# Questions for a Binder of a SnoaL-like Domain-Containing Protein

Target, a bacterial SnoaL-like domain-containing protein: MDELQALIERQRIVDLITELFVSTDRRDWPAVIGCFTPKVQFDMSSLGGAPPAEVAATEIVAGWERGLAPLAAVHHQAGNFQVRLRGDEADVHCYAIASHYLPNPTGRNTRVFVGSYDLGLRAEAGRWRIHAFRFNAKYVEGNLELEKAAAGS

Starting design, a minibinder: MRVLLEESRAKTAEQRIAAMREIIRELEEDPRGRLELMRTPFGGSIVQIFVDGRPYPTVVLGPPPPASEEERRALEELDRRLEELARRR

Modelled complex:
Amino acid sequence: MDELQALIERQRIVDLITELFVSTDRRDWPAVIGCFTPKVQFDMSSLGGAPPAEVAATEIVAGWERGLAPLAAVHHQAGNFQVRLRGDEADVHCYAIASHYLPNPTGRNTRVFVGSYDLGLRAEAGRWRIHAFRFNAKYVEGNLELEKAAAGS
Amino acid sequence: MRVLLEESRAKTAEQRIAAMREIIRELEEDPRGRLELMRTPFGGSIVQIFVDGRPYPTVVLGPPPPASEEERRALEELDRRLEELARRR
Repeated sequence: MDELQALIERQRIVDLITELFVSTDRRDWPAVIGCFTPKVQFDMSSLGGAPPAEVAATEIVAGWERGLAPLAAVHHQAGNFQVRLRGDEADVHCYAIASHYLPNPTGRNTRVFVGSYDLGLRAEAGRWRIHAFRFNAKYVEGNLELEKAAAGS
Repeated sequence: MRVLLEESRAKTAEQRIAAMREIIRELEEDPRGRLELMRTPFGGSIVQIFVDGRPYPTVVLGPPPPASEEERRALEELDRRLEELARRR
């Protein structure tokens, strides 16, 4: 792969990851599913999930739909992309901040997840797709009990 | 709270039980102690304790590790006690 094509593919990879987070925040679940291969090596153990395992993308996204449904807004900001491109495969490390927003009577309306992602991507039919997904939580800050606080009155 | 930082890495039921007991003891001994608890959609929990009016770093509790019947009963009881402490304001 020449230098120009490598640069183009790096941008396409970053664009896919951007699409993942923007589509999640818009609750566009078909678009989110489309960012993944059908089966994904999935690791959310840093936020209390099971050890890494292969999971269907539809199951991952159904869980996110259920978990994020009560929130008034979700915002993902990603950056500090480190892309290692190897032909039709890529590994990406990036920083991420995810903010959950839900107004409630306590006035403590946000919960923030700070950490990084390790993503494995594969090019299939001219499109990059995520086949490995790991979040590395650094810290969580804010009101952990947003949903309870909003339900109570 | 050096113990709380290491508790996210408790790999055995024994280590997990010890960590949960320490959290509960700290909170029950402090009249200002309180707990915030989030159940994650991934089968685990995120916990933050407040002791002497100060917040401590959040702790991630993964799914319960493999456990004997006795250990599993202890983990379930300690989990209920964490829930009770989280409801106290």

All structures and binding outcomes here are computed, the outcomes being estimates from predicted interface scores, and nothing has been measured in a laboratory.

## 1. L37F, F42S and V47P

Problem: Three binder substitutions arrive together. L37, in strand 1, makes a backbone H-bond to target E145. F42, in the loop after that strand, packs against target M44 and L47. V47, in strand 2, only grazes target L144. What happens when they become F, S and P?

Solution: The design ranks far worse than the baseline, which stays unchanged. No reliable placement is predicted, so there are no new contacts to read. Serine gives up F42's greasy surface and proline fits poorly inside a strand, so either could plausibly contribute, but the trial cannot separate the three.

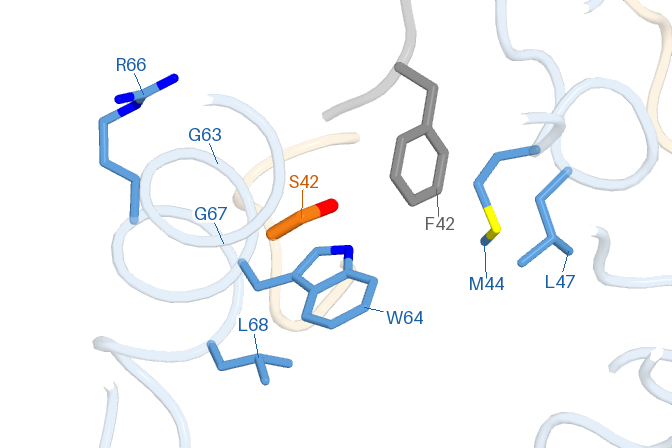
Close-up of F42S, the variant laid onto the earlier design's pose, with the old side chain gray, the new one orange and target residues, including M44, L47 and W64, blue. These views use one predicted model apiece and draw its polar contacts as dashes; the discussion ignores those that don't recur across predictions.

## 2. L37Y

Problem: Now position 37 changes alone. L37 offers target E145 a backbone H-bond, which in principle any side chain could leave intact. Does Y37 do so?

Solution: L37Y is expected to hurt binding, and the baseline stands. The predicted placement is again unreliable, so the fate of that H-bond is unknown. One possible reason is that the larger aromatic side chain is hard to accommodate here.

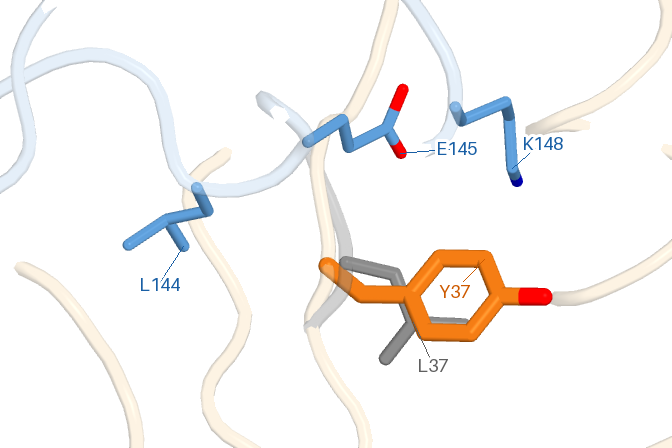
Close-up of L37Y with target residues L144, E145 and K148.

## 3. L5I

Problem: L5 lies in the binder's N-terminal loop and has no steady contact with the target. Can a substitution as mild as L5I matter?

Solution: Here it makes essentially no predicted difference, and it is not carried forward. I5 also lacks a steady contact. Elsewhere, binder F42 shifts its packing from target L47 to target F42 and W64, binder E83 gains a salt bridge with target K148, and binder T40 loses its H-bond to the backbone of L47. A residue that touches nothing, swapped for one of similar size and greasiness, plausibly has little to change.

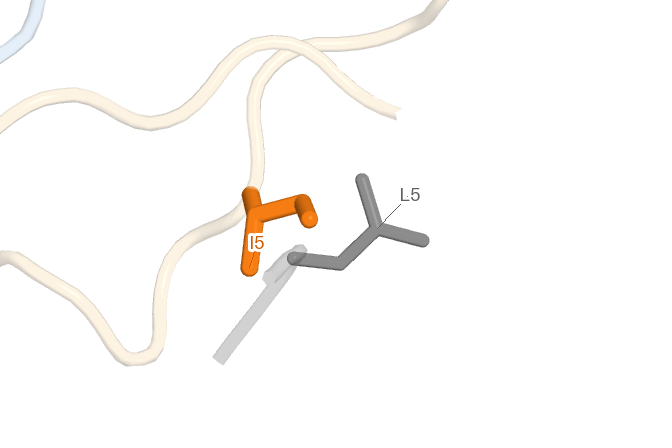
Close-up of L5I, the old binder laid onto the new pose, with no target residue close enough to be drawn.

## 4. Q48R

Problem: Q48, in strand 2, lightly brushes target G142 and L144. Target E141 is nearby, but so is target R108. Is a positive charge welcome?

Solution: Q48R ranks level with the baseline, which is kept. R48 gains a salt bridge with E141 and an H-bond to the backbone of G142, but it also sits close to the like charge of R108. Binder T40 loses its H-bond to the backbone of L47, and binder F42 its packing on L47. The gains and losses may roughly cancel.

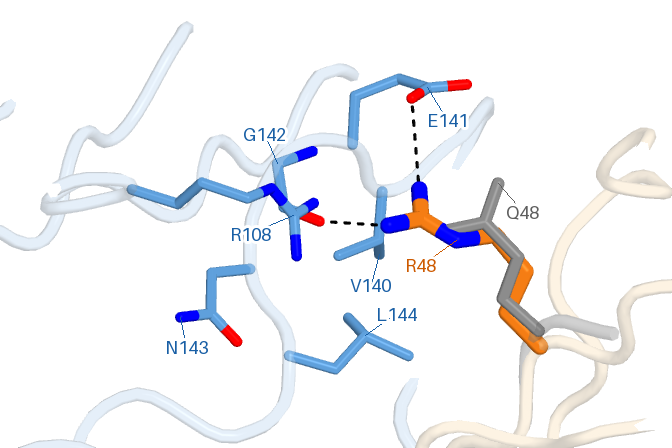
Close-up of Q48R with target residues including R108, E141, G142 and L144.

## 5. F42Y

Problem: Binder F42 packs on target M44 and L47. What might F42Y, which keeps the ring and adds a hydroxyl, do in this spot?

Solution: This design ranks better, and Y42 joins the baseline. The ring still packs on M44 and L47, now also on target F42 and W64, and the residue forms an H-bond to W64. The likely benefit is that tyrosine combines an aromatic surface with a polar group.

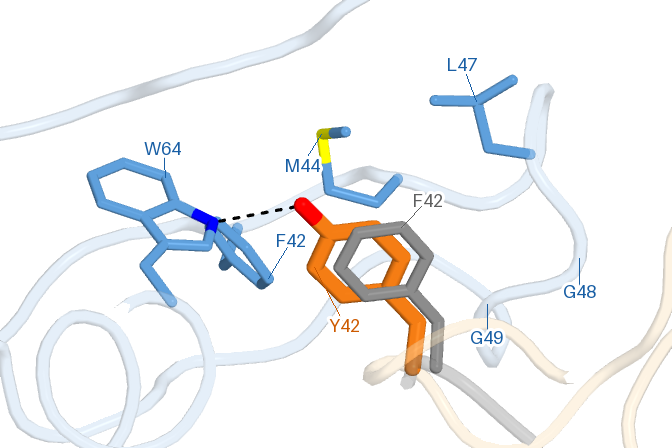
Close-up of F42Y with target residues including F42, M44, L47 and W64.

## 6. M38I

Problem: M38, in strand 1, packs on target R111, F113 and L144. Can the shorter, branched isoleucine of M38I cover the same ground?

Solution: M38I is predicted to destabilize the complex, so M38 stays. I38 still packs on R111 but loses F113 and L144. Binder P63 also gives up its packing on target A50, while binder T58 gains packing on V140 and binder A86 a backbone H-bond to K148. Isoleucine's shorter reach is a reasonable explanation.

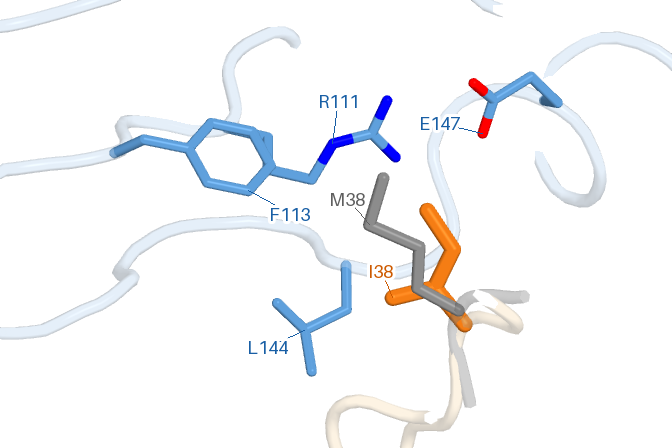
Close-up of M38I with target residues R111, F113, L144 and E147.

## 7. Y42Q

Problem: Y42 now packs on target F42, M44, L47 and W64 and H-bonds to W64. Glutamine can also H-bond, but it has no ring. Is Y42Q enough?

Solution: The substitution ranks far worse, and Y42 is retained. With no dependable placement predicted, Q42's contacts cannot be described. The result fits the idea that this pocket needs aromatic, greasy surface, which a polar chain does not supply.

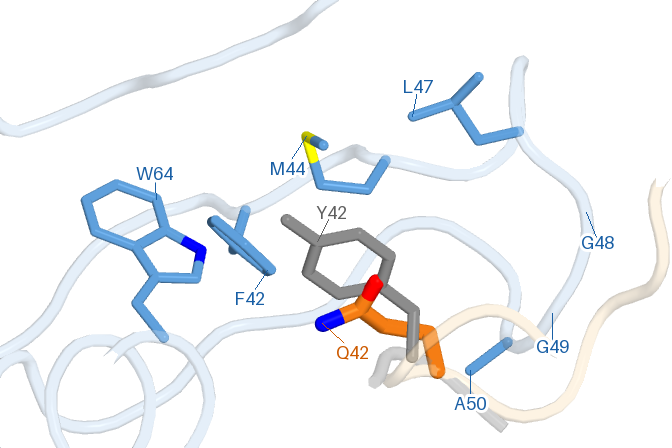
Close-up of Y42Q with target residues including F42, M44, L47 and W64.

## 8. I46D

Problem: I46, in strand 2, packs on target L144. What does a negative charge do in its place, in I46D?

Solution: A large predicted loss follows, and the baseline keeps I46. The model finds no trustworthy placement for this design. Aspartate is small and charged, so it probably makes a poor partner for a greasy leucine.

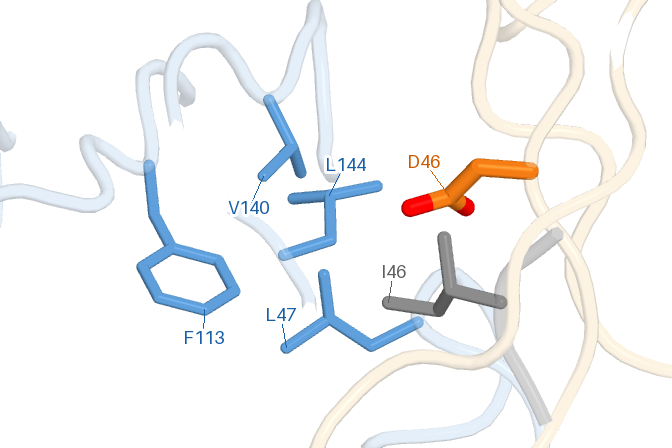
Close-up of I46D with target residues L47, F113, V140 and L144.

## 9. E7R and L37I

Problem: Two substitutions come as a pair. E7, in the N-terminal loop, barely reaches target S45, and L37 makes its backbone H-bond to target E145. What do E7R and L37I do together?

Solution: Together they are predicted to stabilize the complex, and both enter the baseline. I37 keeps the H-bond to E145, while R7 has no steady contact with the target. The contacts therefore do not explain the gain, nor can it be assigned to either substitution.

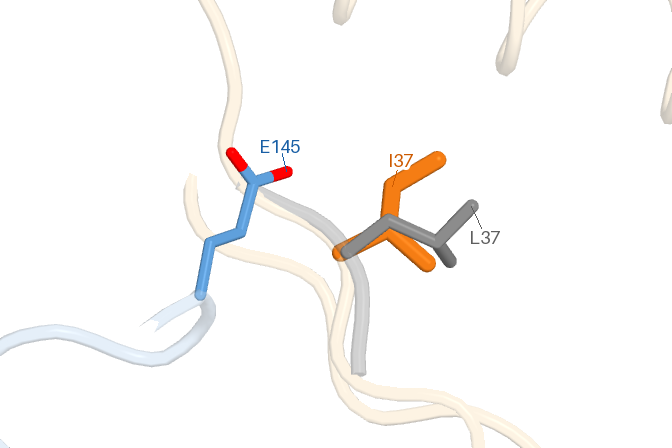
Close-up of L37I with target residue E145.

## 10. L4I, V47Y and P57D

Problem: Three more substitutions are made at the quiet edges of the interface. L4, in the N-terminal loop, and P57, in strand 3, have no steady target contact, and V47 just grazes target L144. Can L4I, V47Y and P57D matter?

Solution: The trio ranks better, and all three are carried forward. I4 comes within light reach of target A137, while Y47 and D57 have no steady contact. The clearer change is at the unaltered binder Q48, which gains an H-bond to the backbone of V140 and packing on L144. That may help, though what each substitution contributes remains unknown.

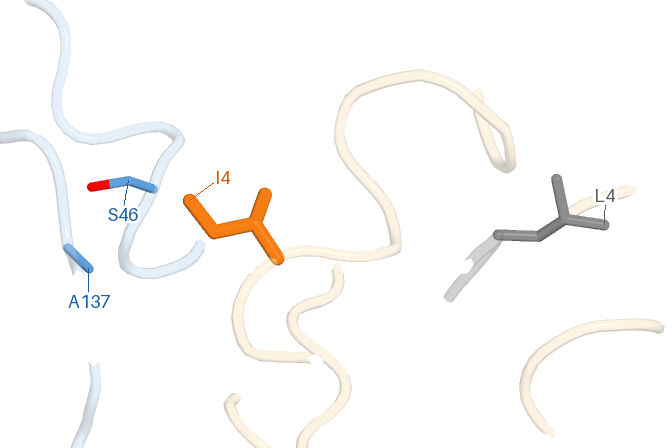
Close-up of L4I, the old binder laid onto the new pose, with target residues S46 and A137.

## 11. Y42G

Problem: Y42 packs on target F42, M44, L47, G49 and W64 and H-bonds to W64. What is left if Y42G removes the side chain altogether?

Solution: Very little, by the model's account: the design ranks far worse and the baseline is unchanged. G42 has no steady contact. Binder G44 also loses its backbone pairing with target G48, and the H-bond from binder T40 moves from the backbone of L47 to that of G48. Losing the whole aromatic side chain is the likely cause.

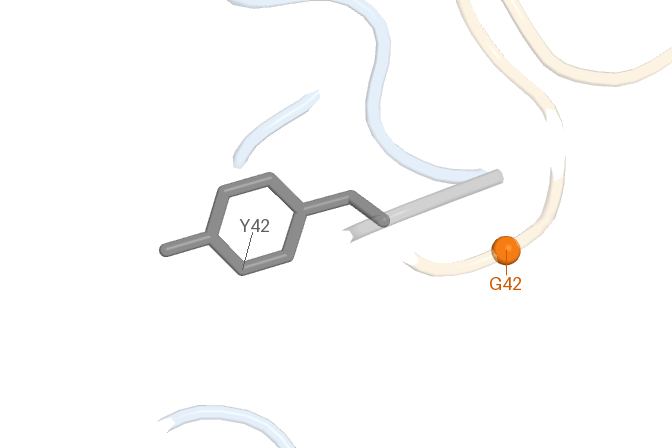
Close-up of Y42G, the old binder laid onto the new pose, with no target residue close enough to be drawn.

## 12. G62K

Problem: G62, in the loop after strand 3, lightly touches target G48 and G49. Does a long, charged side chain find something to hold in G62K?

Solution: G62K is expected to hurt, and glycine stays. K62 adds only light touches to target S45 and P51 while keeping those to G48 and G49. None of these residues carries an opposite charge, so the lysine may bring bulk without a good partner.

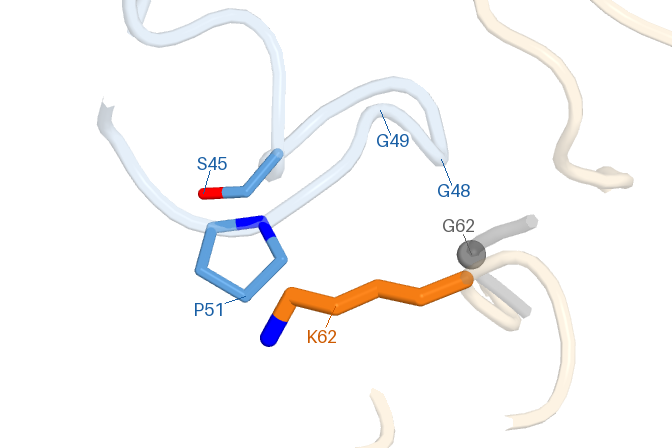
Close-up of G62K with target residues S45, G48, G49 and P51.

## 13. L5I

Problem: L5I returns, this time on a baseline with different neighbors, including I4 and R7. L5 still has no steady contact with the target. Should the answer be the same as before?

Solution: This time L5I ranks better and is carried forward. I5 packs on target A137, K138 and Y139 and pairs backbone to backbone with K138, while binder R7 gains an H-bond to N136. The same substitution did nothing notable in the starting design, so its value seems to depend on the surrounding binder.

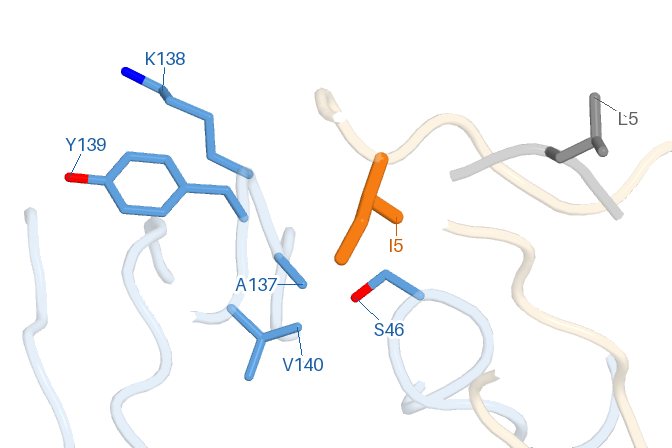
Close-up of L5I, the old binder laid onto the new pose, with target residues including A137, K138 and Y139.

## 14. M38Y

Problem: M38 packs on target R111, F113 and L144. Isoleucine was one alternative. What about a large aromatic, in M38Y?

Solution: The prediction barely moves, and M38 is kept. Y38 packs on the same three residues. Set beside M38I, this suggests that reaching all three matters more than whether the side chain is aromatic.

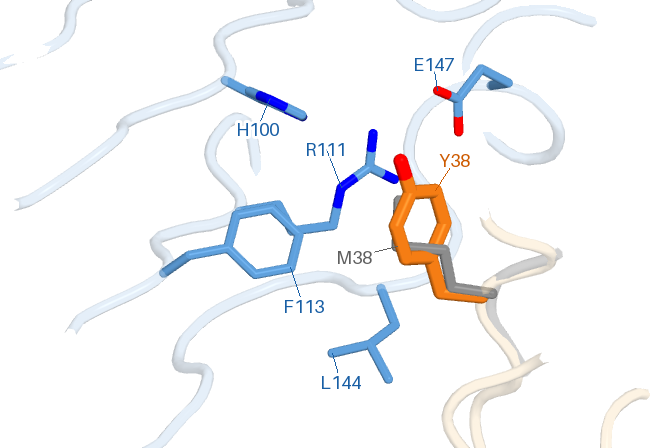
Close-up of M38Y with target residues including R111, F113 and L144.

## 15. I5L and E83Q

Problem: I5 packs on target A137, K138 and Y139 and pairs with the backbone of K138. E83, in helix 2, forms a salt bridge with target K148. What follows from I5L and E83Q together?

Solution: The pair ranks worse, and neither is adopted. L5 still packs on A137 and K138 but loses Y139 and the backbone pairing. Q83 has no steady contact, as expected for a neutral side chain that cannot form a salt bridge. Binder I4 also loses packing on K138, and binder R7 its H-bond to S45. Either substitution could be responsible.

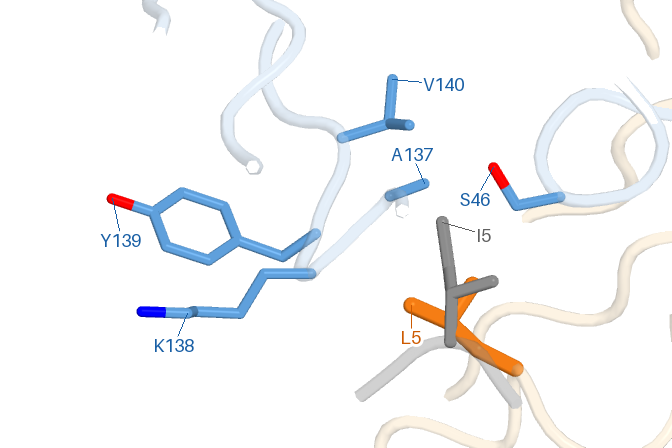
Close-up of I5L with target residues including A137, K138 and Y139.

## 16. Q48V and P63N

Problem: Q48 H-bonds to the backbone of target V140 and packs on L144. P63, in the loop after strand 3, packs on target G49 and A50. Are both replaceable, by Q48V and P63N?

Solution: As a pair, they leave the predicted ranking about where it was, and the baseline stands. V48 keeps the packing on L144 without the H-bond, and N63 merely brushes G48. Binder I46 gains packing on F113, while binder Y42 loses G49. The new packing may offset some of what is lost.

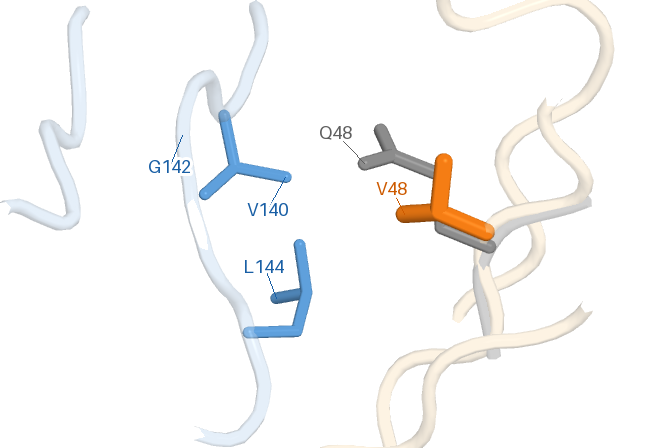
Close-up of Q48V with target residues V140, G142 and L144.

## 17. V60Y

Problem: V60, in strand 3, packs on target L47. Would the larger surface of V60Y cover it better?

Solution: V60Y ranks far worse, and V60 remains. No firm placement is predicted, so Y60's contacts are unknown. The space beside L47 may simply be too tight for a bulky ring.

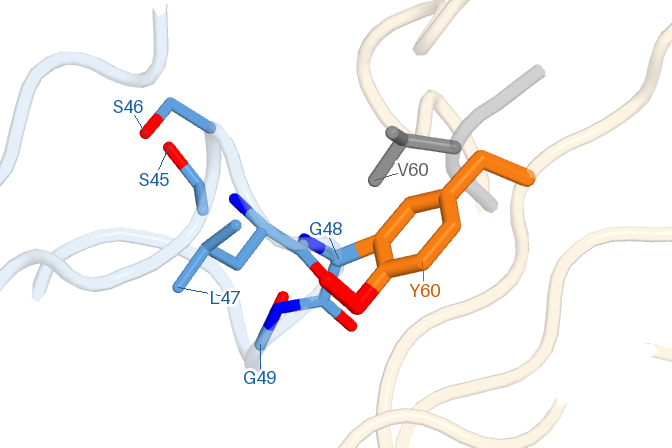
Close-up of V60Y with target residues S45, S46, L47, G48 and G49.

## The best design

The best design is the baseline left after the V60Y question. It carries L4I, L5I, E7R, L37I, F42Y, V47Y and P57D, and is predicted to rank far better than the starting design.

Final design: MRVIIERSRAKTAEQRIAAMREIIRELEEDPRGRLEIMRTPYGGSIYQIFVDGRPYDTVVLGPPPPASEEERRALEELDRRLEELARRR

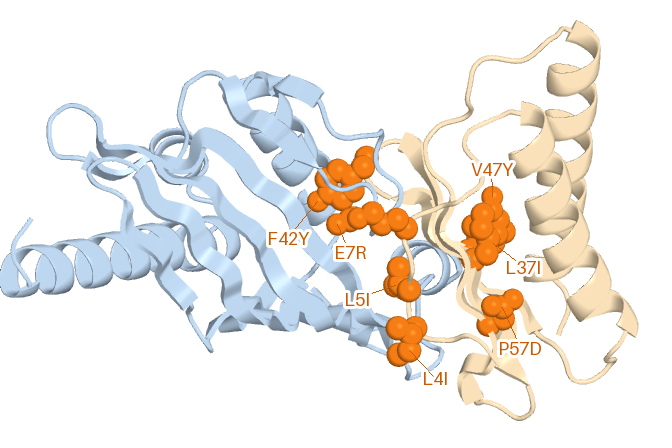
The whole final complex, with the target pale blue, the binder pale orange and the side chains that differ from the start shown as orange spheres.

## What this target wants from a binder

The predictions favor an aromatic side chain at position 42, set among target F42, M44, L47 and W64. Tyrosine ranks above phenylalanine there, while glutamine and glycine fare far worse. Beside it, position 60 favors a compact, greasy valine over tyrosine.

Around target L144, position 46 favors a greasy residue and should not carry a negative charge. Position 38 needs enough reach to cover R111, F113 and L144, which methionine and tyrosine manage and isoleucine does not. Position 48 is more tolerant: arginine alone, and valine alongside P63N, both ranked about level with glutamine.

At position 37, tyrosine is best avoided. Isoleucine is acceptable, though its own benefit is unproven because it arrived with E7R. Position 5 favors isoleucine once the neighboring changes are in place, letting the N-terminal loop pair with K138.

Charge works best where it meets its opposite. In the final model, binder R7 pairs with target D43, E36 with R108 and E83 with K148. Position 36 was never varied, and 7 and 83 changed only in company, so their separate worth remains open. At position 62, glycine is favored over lysine.